Biochemist: The target is a bacterial dinitrogenase iron-molybdenum cofactor biosynthesis domain-containing protein, with this sequence: MKVILIGEHDKGLGTPFPASTVSGKRRRTIIADVGLNCALGNAFIFVMGGKTHPNDLTSMTAGFDVVVALGAVAENACIEQGISPTRLPHPAVRGQAQLAALRDGLGALAIRQRGGGQ

The binder is a nanobody that starts as: DVQLVESGGGLVNPGGSLRLSCAASGRLFDAIWTGWFRQAPGKEREFVVAITRNGGIVDAVSLEGRFTISRDNAKNTVYLQINSLRPEDTAVYYCASDSGRRVNYPGGESGYAYWGQGTLVTVSS

In silico complex, binder last:
């Protein structure tokens, strides 16, 4: 089962979910903890002058079995391009219930990926 | 047609960094995906990271964000910055691009029409 997680943007750092950001570090830590094998991408990139530009999400998500949007901005970007993602909380949320929902959602995907259909 | 030539491989110490280059001849910017794969001795070739023509990036989560792709339009070149190198990163690194005709899964080798010859990275233990 091929899974891609779509974040909002890379904060201009040139890599998806950079470990130097709170959201990047938390996201990668949770993914490692639950044992999910996935690709990571963002809905937007920064371009020259500090502006954002939407990525071609149709190309980025092509061939994945599950597209996960992390937060409302990523979800809306997917929907605008005709993609129906699974929505999970943004990794930078501060509430314990939302962090638990993020971890539980990613954990459920990891279980299914490991052969949950037996 | 596109020809891809990787360079910049070599021997590095653990914890070090290395920058690989993928120089393209022809129409690299017609490609939808340009990416890096690697093949460790005795293992299957695996996806590392890819960039779209618009600058969107997708990487493999197992690489912990240590691999950063970029492009230089003036030089028709794509780069792979590898940081915090580990012995398990020892592999031949391949640059690849699609033909611009087919939207495909960026981690799938079959979607890439053009491949370089590879450049060897060895991380001493």
């Amino acid at each position: 089962m091929k899974v891609i997680l779509i974040g909002e943007h890379d904060k201009g750092l040139g890599t998806p979910f950079p470990a130097s950001t709170v959201s990047g570090k938390r996201r990668r830590t949770i993914i490692a903890d639950v044992g999910l094998n996935c690709a990571l991408g963002n809905a937007f990139i920064f371009v020259m002058g500090g502006k954002t530009h939407p990525n071609d999400l149709t190309s980025m998500t092509a061939g994945f079995d599950v597209v996960v949007a992390l937060g409302a901005v990523a979800e809306n970007a997917c929907i605008e391009q005709g993609i129906s993602p699974t929505r999970l909380p943004h990794p930078a949320v501060r509430g314990q219930a939302q962090l638990a929902a993020l971890r539980d959602g990613l954990g459920a995907l990891a279980i299914r990926q490991r052969g949950g259909g037996q | 047609d596109v020809q891809l030539v990787e360079s910049g491989g070599g021997l590095v110490n653990p914890g070090g960094s290395l920058r690989l280059s993928c120089a393209a001849s022809g129409r690299l910017f017609d490609a939808i995906w340009t990416g890096w794969f690697r093949q460790a001795p005795g293992k299957e070739r695996e996806f590392v990271v890819a960039i779209t023509r618009n600058g969107g990036i997708v990487d493999a989560v197992s690489l912990e964000g240590r691999f950063t792709i970029s492009r230089d339009n003036a030089k028709n070149t794509v780069y792979l910055q590898i940081n915090s190198l580990r012995p398990e990163d020892t592999a031949v690194y391949y640059c690849a691009s699609d033909s611009g005709r087919r939207v495909n899964y960026p981690g799938g080798e079959s979607g890439y029409a053009y491949w370089g010859q590879g450049t060897l990275v060895t991380v001493s233990s």

Where do they meet?

Structural biologist: The structures are computed, and every verdict on binding is a prediction from a modelled interface, not a measurement. The nanobody's CDR2 and adjoining framework lie along target C38 and L40, pairing backbone to backbone through binder V61 and D59. Binder W33 and V58 rest against target M60, while CDR3 covers target K2 and the loop from A62 to F64.

Biochemist: What does G107T, in CDR3, do?

Structural biologist: Predicted binding is greatly improved. Glycine has no lasting contact, whereas threonine lies against target F64, probably giving that ring a useful nonpolar partner. Elsewhere, binder P106 reaches target M60, binder W33 trades packing for a hydrogen bond with target S59, and binder D59 gains one to target T15. This variant becomes the parent, the design that new substitutions are made in and compared with.

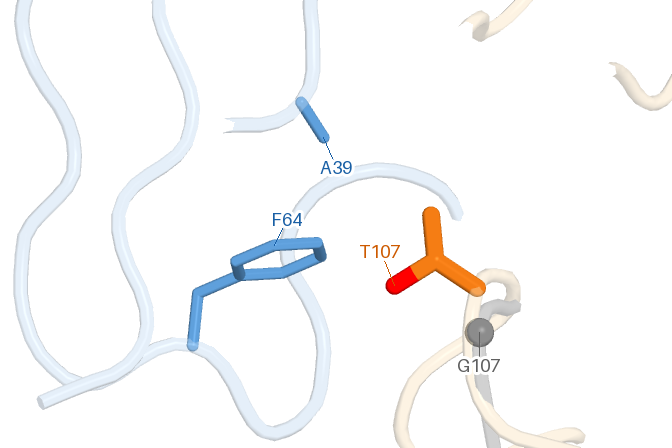
G107T beside target A39 and F64, with the old side chain gray, the new one orange and target residues blue. The close-ups each come from a single predicted structure, whose polar contacts are dashed; a bond that most other predictions lack is treated as absent in the text.

Biochemist: And I57K, in CDR2?

Structural biologist: It is predicted to be tolerated, with no real gain, so the parent stays. Like isoleucine, lysine lies across target G14 and P16, and it adds a hydrogen bond to the G14 backbone. Target T15 gains packing from binder T68 but loses its bond to binder D59, so the changes may cancel.

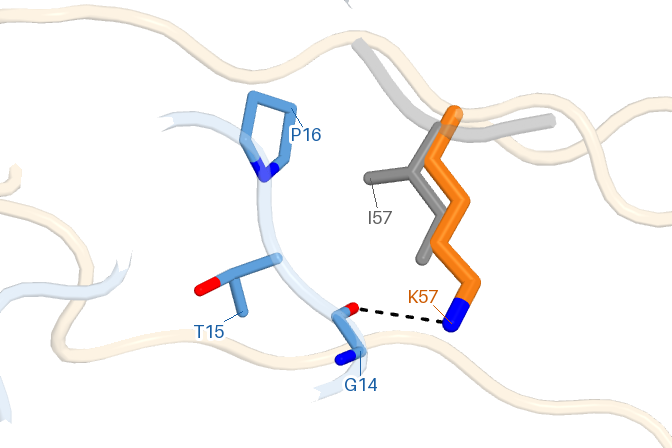
I57K with target G14, T15 and P16.

Biochemist: What about T52S in CDR2, together with N104S and Y105S in CDR3?

Structural biologist: That variant is a better predicted binder and becomes the parent. Binder Y105 spreads over target K2, G63 and F64. Serine gives up that packing but hydrogen-bonds to K2 and still bonds to the target A62 backbone. Binder T107 now bonds to K2 too, so small hydroxyl groups may suit this lysine. Binder residue 52 has no steady contact and 104 only grazes the target, before and after, but no single substitution can take the credit.

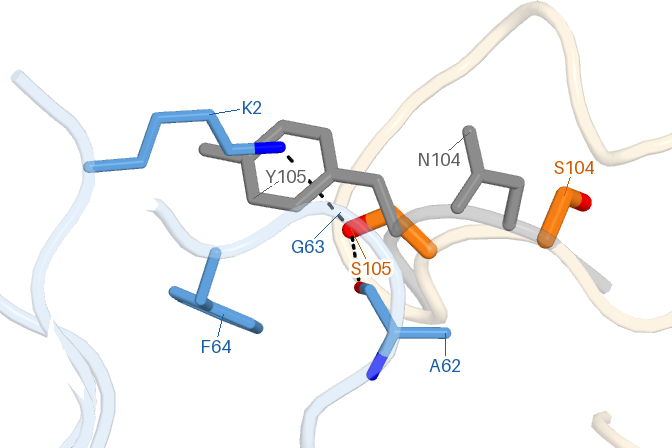
Y105S and N104S with target K2, A62, G63 and F64.

Biochemist: How does G56D, in CDR2, fare?

Structural biologist: It is predicted to be severely damaging and is dropped. The glycine sits just within reach of target I45, N55 and M60. With aspartate, the nanobody cannot be placed reliably, so there are no new contacts to interpret. Perhaps a charged side chain has no room there.

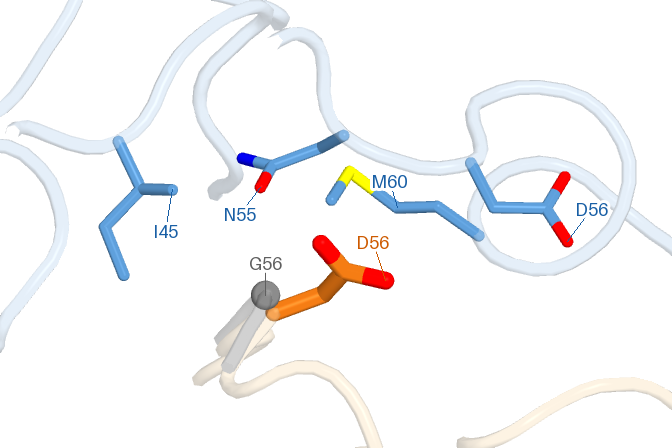
G56D with target I45, N55, D56 and M60.

Biochemist: Suppose CDR3 takes V103P, S104R and S110D.

Structural biologist: Predicted binding is essentially unchanged, and the parent is kept. Proline loses the valine's contact with target S59. Arginine only brushes target S59 and A62, as serine does, and binder residue 110 stays out of steady contact. Neither new charge finds a partner, which may be why so little happens.

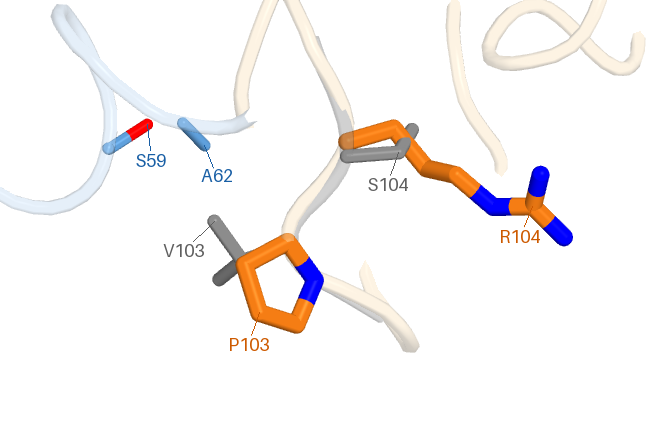
S104R and V103P with target S59 and A62.

Biochemist: And S99D, S105N and T107V, in the same loop?

Structural biologist: The set is computed to be neutral and is not adopted. Binder residues 105 and 107 both lose their hydrogen bonds to target K2, and binder W33 loses its bond to target S59. However, asparagine keeps the bond to the target A62 backbone and leans on G63, while valine still covers target F64. Binder residue 99 engages nothing consistently. Since valine is shaped like threonine, packing may matter more at 107 than the hydroxyl.

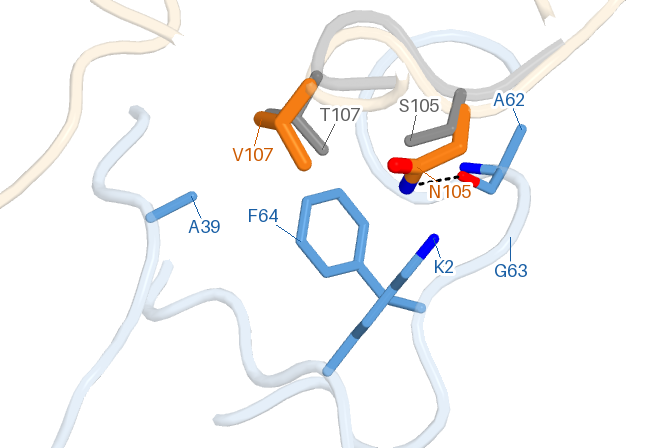
S105N and T107V with target K2, A39, A62, G63 and F64.

Biochemist: What follows from I32L in CDR1, D59G in CDR2 and V103P in CDR3?

Structural biologist: The combination is predicted to be advantageous and becomes the parent. Glycine surrenders the aspartate's packing against target P16 and its salt bridge with R28, but keeps the backbone bond to target L40. Binder framework residue E64 now lies against R28 and forms salt bridges with both target R27 and R28. Removing one carboxylate plausibly lets a better placed one approach that helix. Binder residue 32 still only skims target S59, and proline loses the valine's contact there, though either substitution could contribute indirectly.

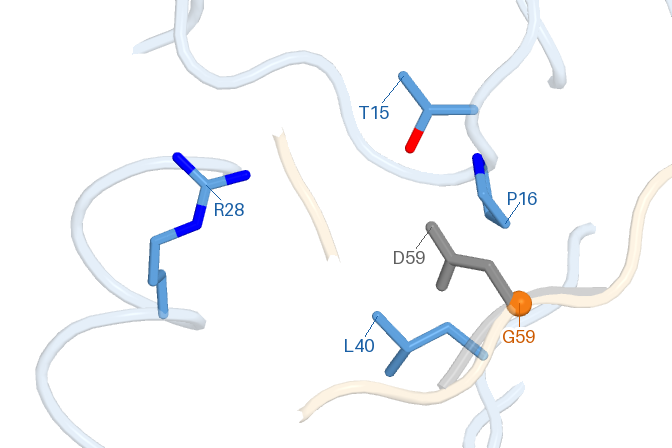
D59G with target T15, P16, R28 and L40.

Biochemist: What is the prediction for V58F, in CDR2?

Structural biologist: It is a far poorer predicted binder, so valine stays. Valine fits against target M60, next to the binder backbone that pairs with target L40. The phenylalanine variant yields no trustworthy arrangement of the complex, so crowding by the ring is only a reasonable guess.

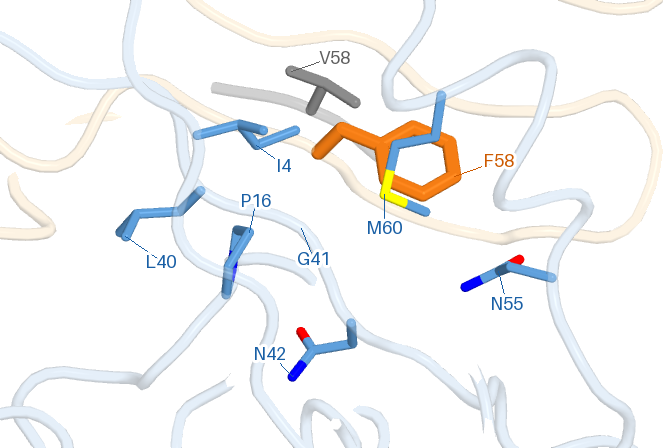
V58F with target I4, P16, L40, G41, N42, N55 and M60.

Biochemist: How about G59D in CDR2, with S104R and S105N in CDR3?

Structural biologist: Predicted binding is reduced, and the parent stands. Aspartate recovers target P16 and R28, but binder E64 loses both target arginines. The new arginine hardly reaches the target, while asparagine bonds to the target G63 backbone and lies against G63 and F64. Binder W33, P103 and P106 add packing too, apparently too little to replace the E64 salt bridges.

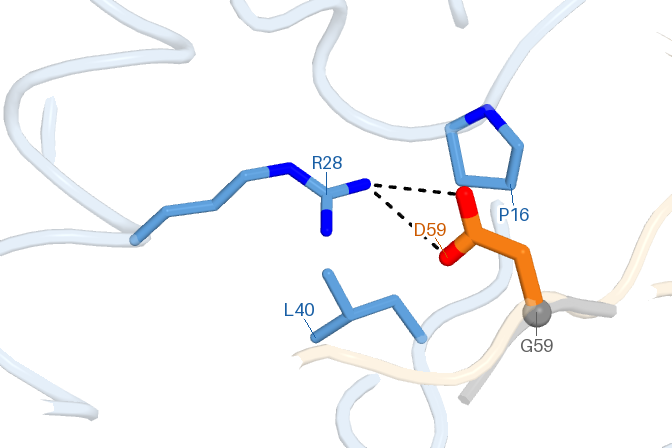
G59D with target P16, R28 and L40.

Biochemist: And if G59D and S105N come with D98Q, in CDR3?

Structural biologist: That is computed to be unfavorable and is set aside. Binder residue 98 has no stable contact in either form. Asparagine fits closely against the target loop from A62 to F64, and aspartate engages target T15, P16 and R28. Yet binder E64 again lets go of the helix, which suggests that where contacts form matters more than how many there are.

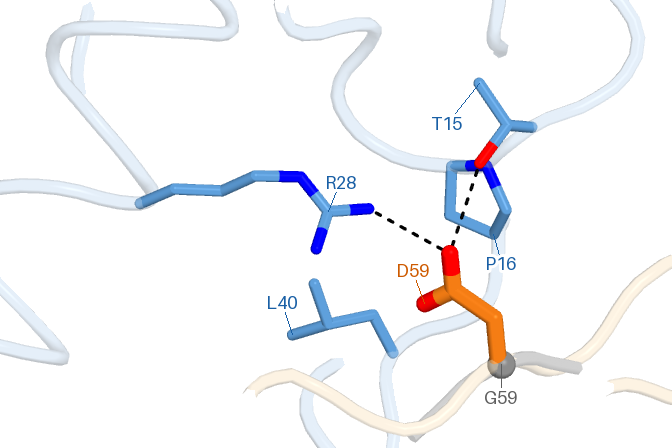
G59D with target T15, P16, R28 and L40.

Biochemist: What does R102Y do alone in CDR3?

Structural biologist: It gives a poorer predicted binder, so arginine remains. Neither side chain holds a contact with the target, and the interface does not explain the loss.

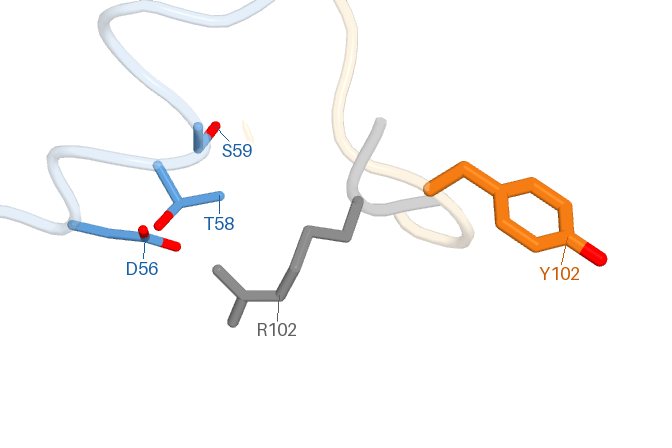
R102Y with target D56, T58 and S59.

Biochemist: And G108S, further along that loop?

Structural biologist: Predicted binding is about the same. Serine turns a glancing contact with target K2 into a hydrogen bond, but such a bond may do little more than replace one to water. The parent keeps its glycine.

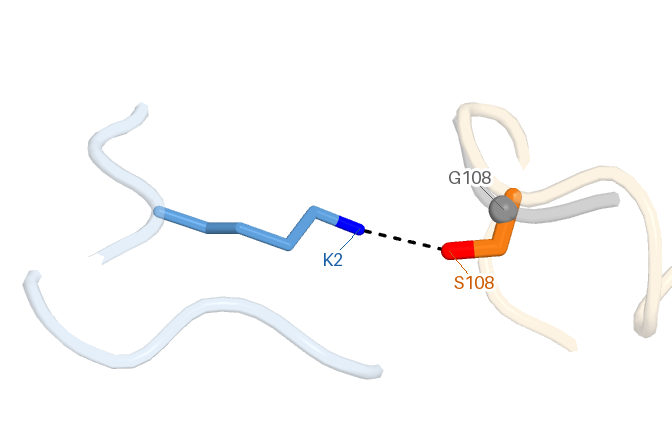
G108S with target K2.

Biochemist: What happens with A31L in CDR1, plus G59D and S105N?

Structural biologist: The trio is predicted to be damaging and is not kept. Neither residue at binder position 31 settles on the target. Asparagine loses the serine's bond to the target A62 backbone, although binder S104 gains one to target S59. Aspartate takes up target R28 while the binder E64 salt bridges disappear, a likely cost.

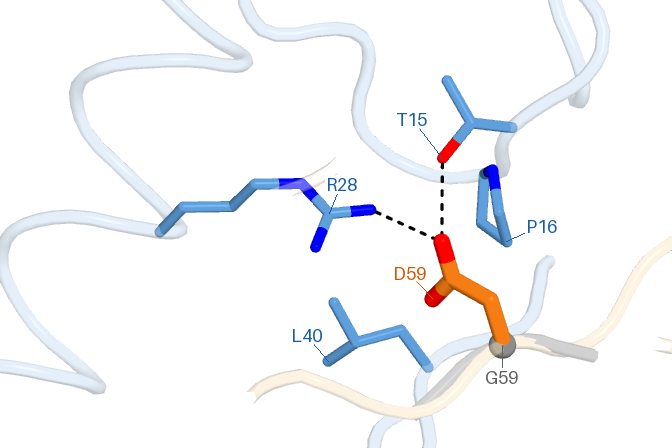
G59D beside target T15, P16, R28 and L40.

Biochemist: How do G59D, S105N and G108S behave together?

Structural biologist: Predicted binding falls, leaving the parent in place. Here binder S108 only grazes target K2, while N105 bonds to the target backbone at A62 and G63 and rests on G63 and F64. Even with that loop well engaged, exchanging the binder E64 salt bridges for the one from binder D59 seems a poor trade.

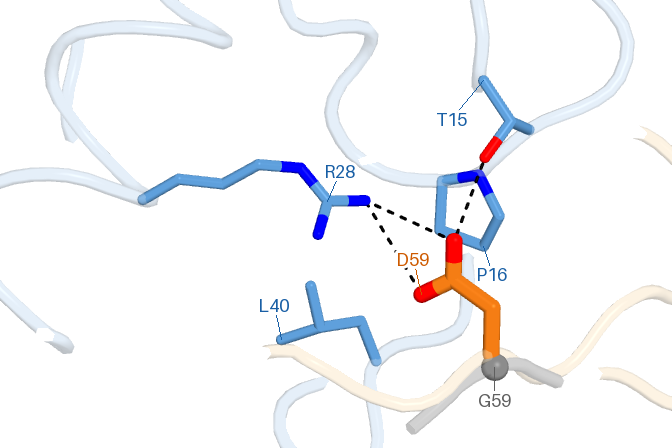
G59D beside target P16, R28 and L40.

Biochemist: And N54D in CDR2, with G59D and S105N?

Structural biologist: This variant is computed to be unfavorable and is discarded. Binder residue 54 stays at the fringe of target I45, and asparagine at 105 bonds to target K2 instead of A62. Binder D59 reaches target T15 and P16, but now neither it nor binder E64 forms a salt bridge. G59D is the likelier culprit across these variants, since S105N appears earlier in a tolerated set, but it is never tried without S105N.

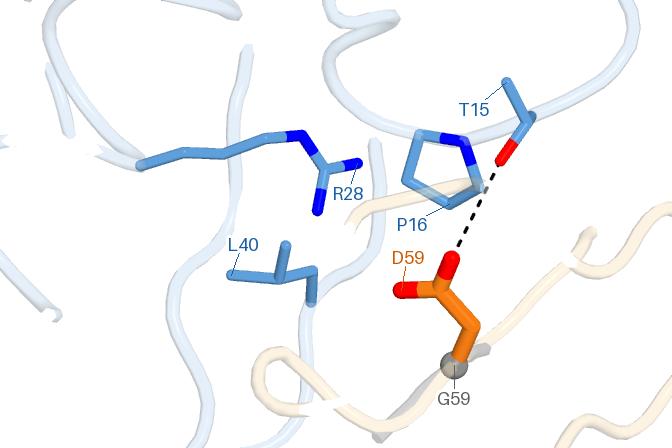
G59D among target T15, P16, R28 and L40.

Biochemist: What about S104W, in CDR3?

Structural biologist: Predicted binding is reduced, so serine stays. Despite its size, tryptophan makes only the same faint contact with target S59 and A62. Binder E64 also loses its salt bridge to target R27, possibly through a shift in how the nanobody sits.

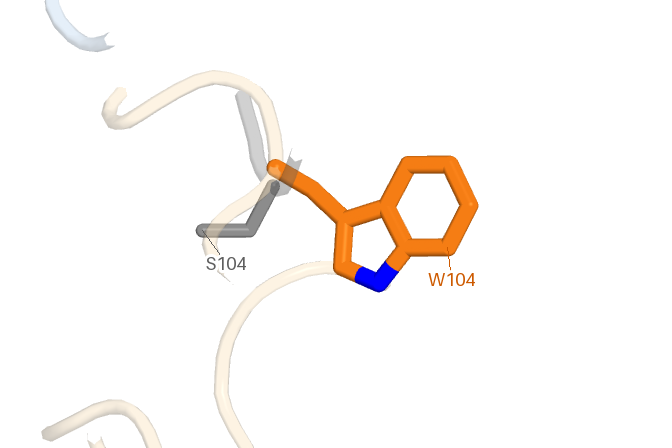
S104W, with no target residue close enough to be drawn.

Biochemist: Which design comes out best overall?

Structural biologist: The current parent, carrying I32L, T52S, D59G, V103P, N104S, Y105S and G107T. It is a far better predicted binder than the start, with a confidently modelled interface. Its sequence is: DVQLVESGGGLVNPGGSLRLSCAASGRLFDALWTGWFRQAPGKEREFVVAISRNGGIVGAVSLEGRFTISRDNAKNTVYLQINSLRPEDTAVYYCASDSGRRPSSPTGESGYAYWGQGTLVTVSS

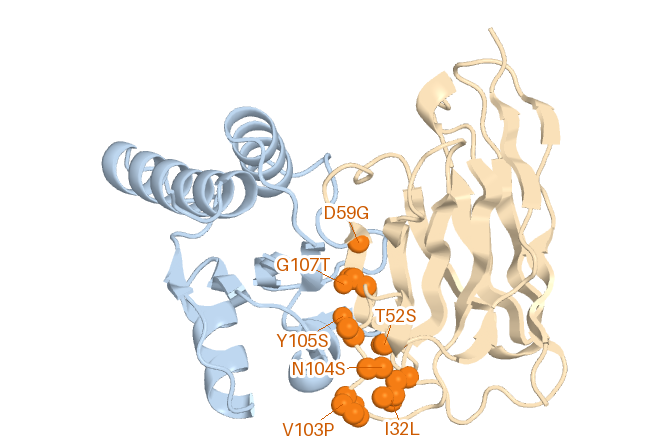
The whole final complex, with the target pale blue, the binder pale orange and side chains that differ from the start as orange spheres.

Biochemist: So what does this target want from a binder?

Structural biologist: The predictions favor backbone pairing from binder G59, V61 and I69 to target L40, C38 and G14, respectively. Around that they favor nonpolar packing: binder W33, V58 and P106 on target M60, binder I57 on target G14 and P16, and binder V61 against target I31 and L40. The target's R27 and R28 suit an acidic partner at binder position 64, apparently helped by glycine at 59. In CDR3, the preference is for a compact branched residue at 107 against target F64, with a small polar one at 105 bonding to the target A62 backbone.

On the binder, the predictions argue most strongly against aspartate at 56 and phenylalanine at 58. They also disfavor tyrosine at 102, tryptophan at 104, and restoring aspartate at 59 alongside asparagine at 105. An added contact need not improve predicted binding, especially when another is lost in exchange.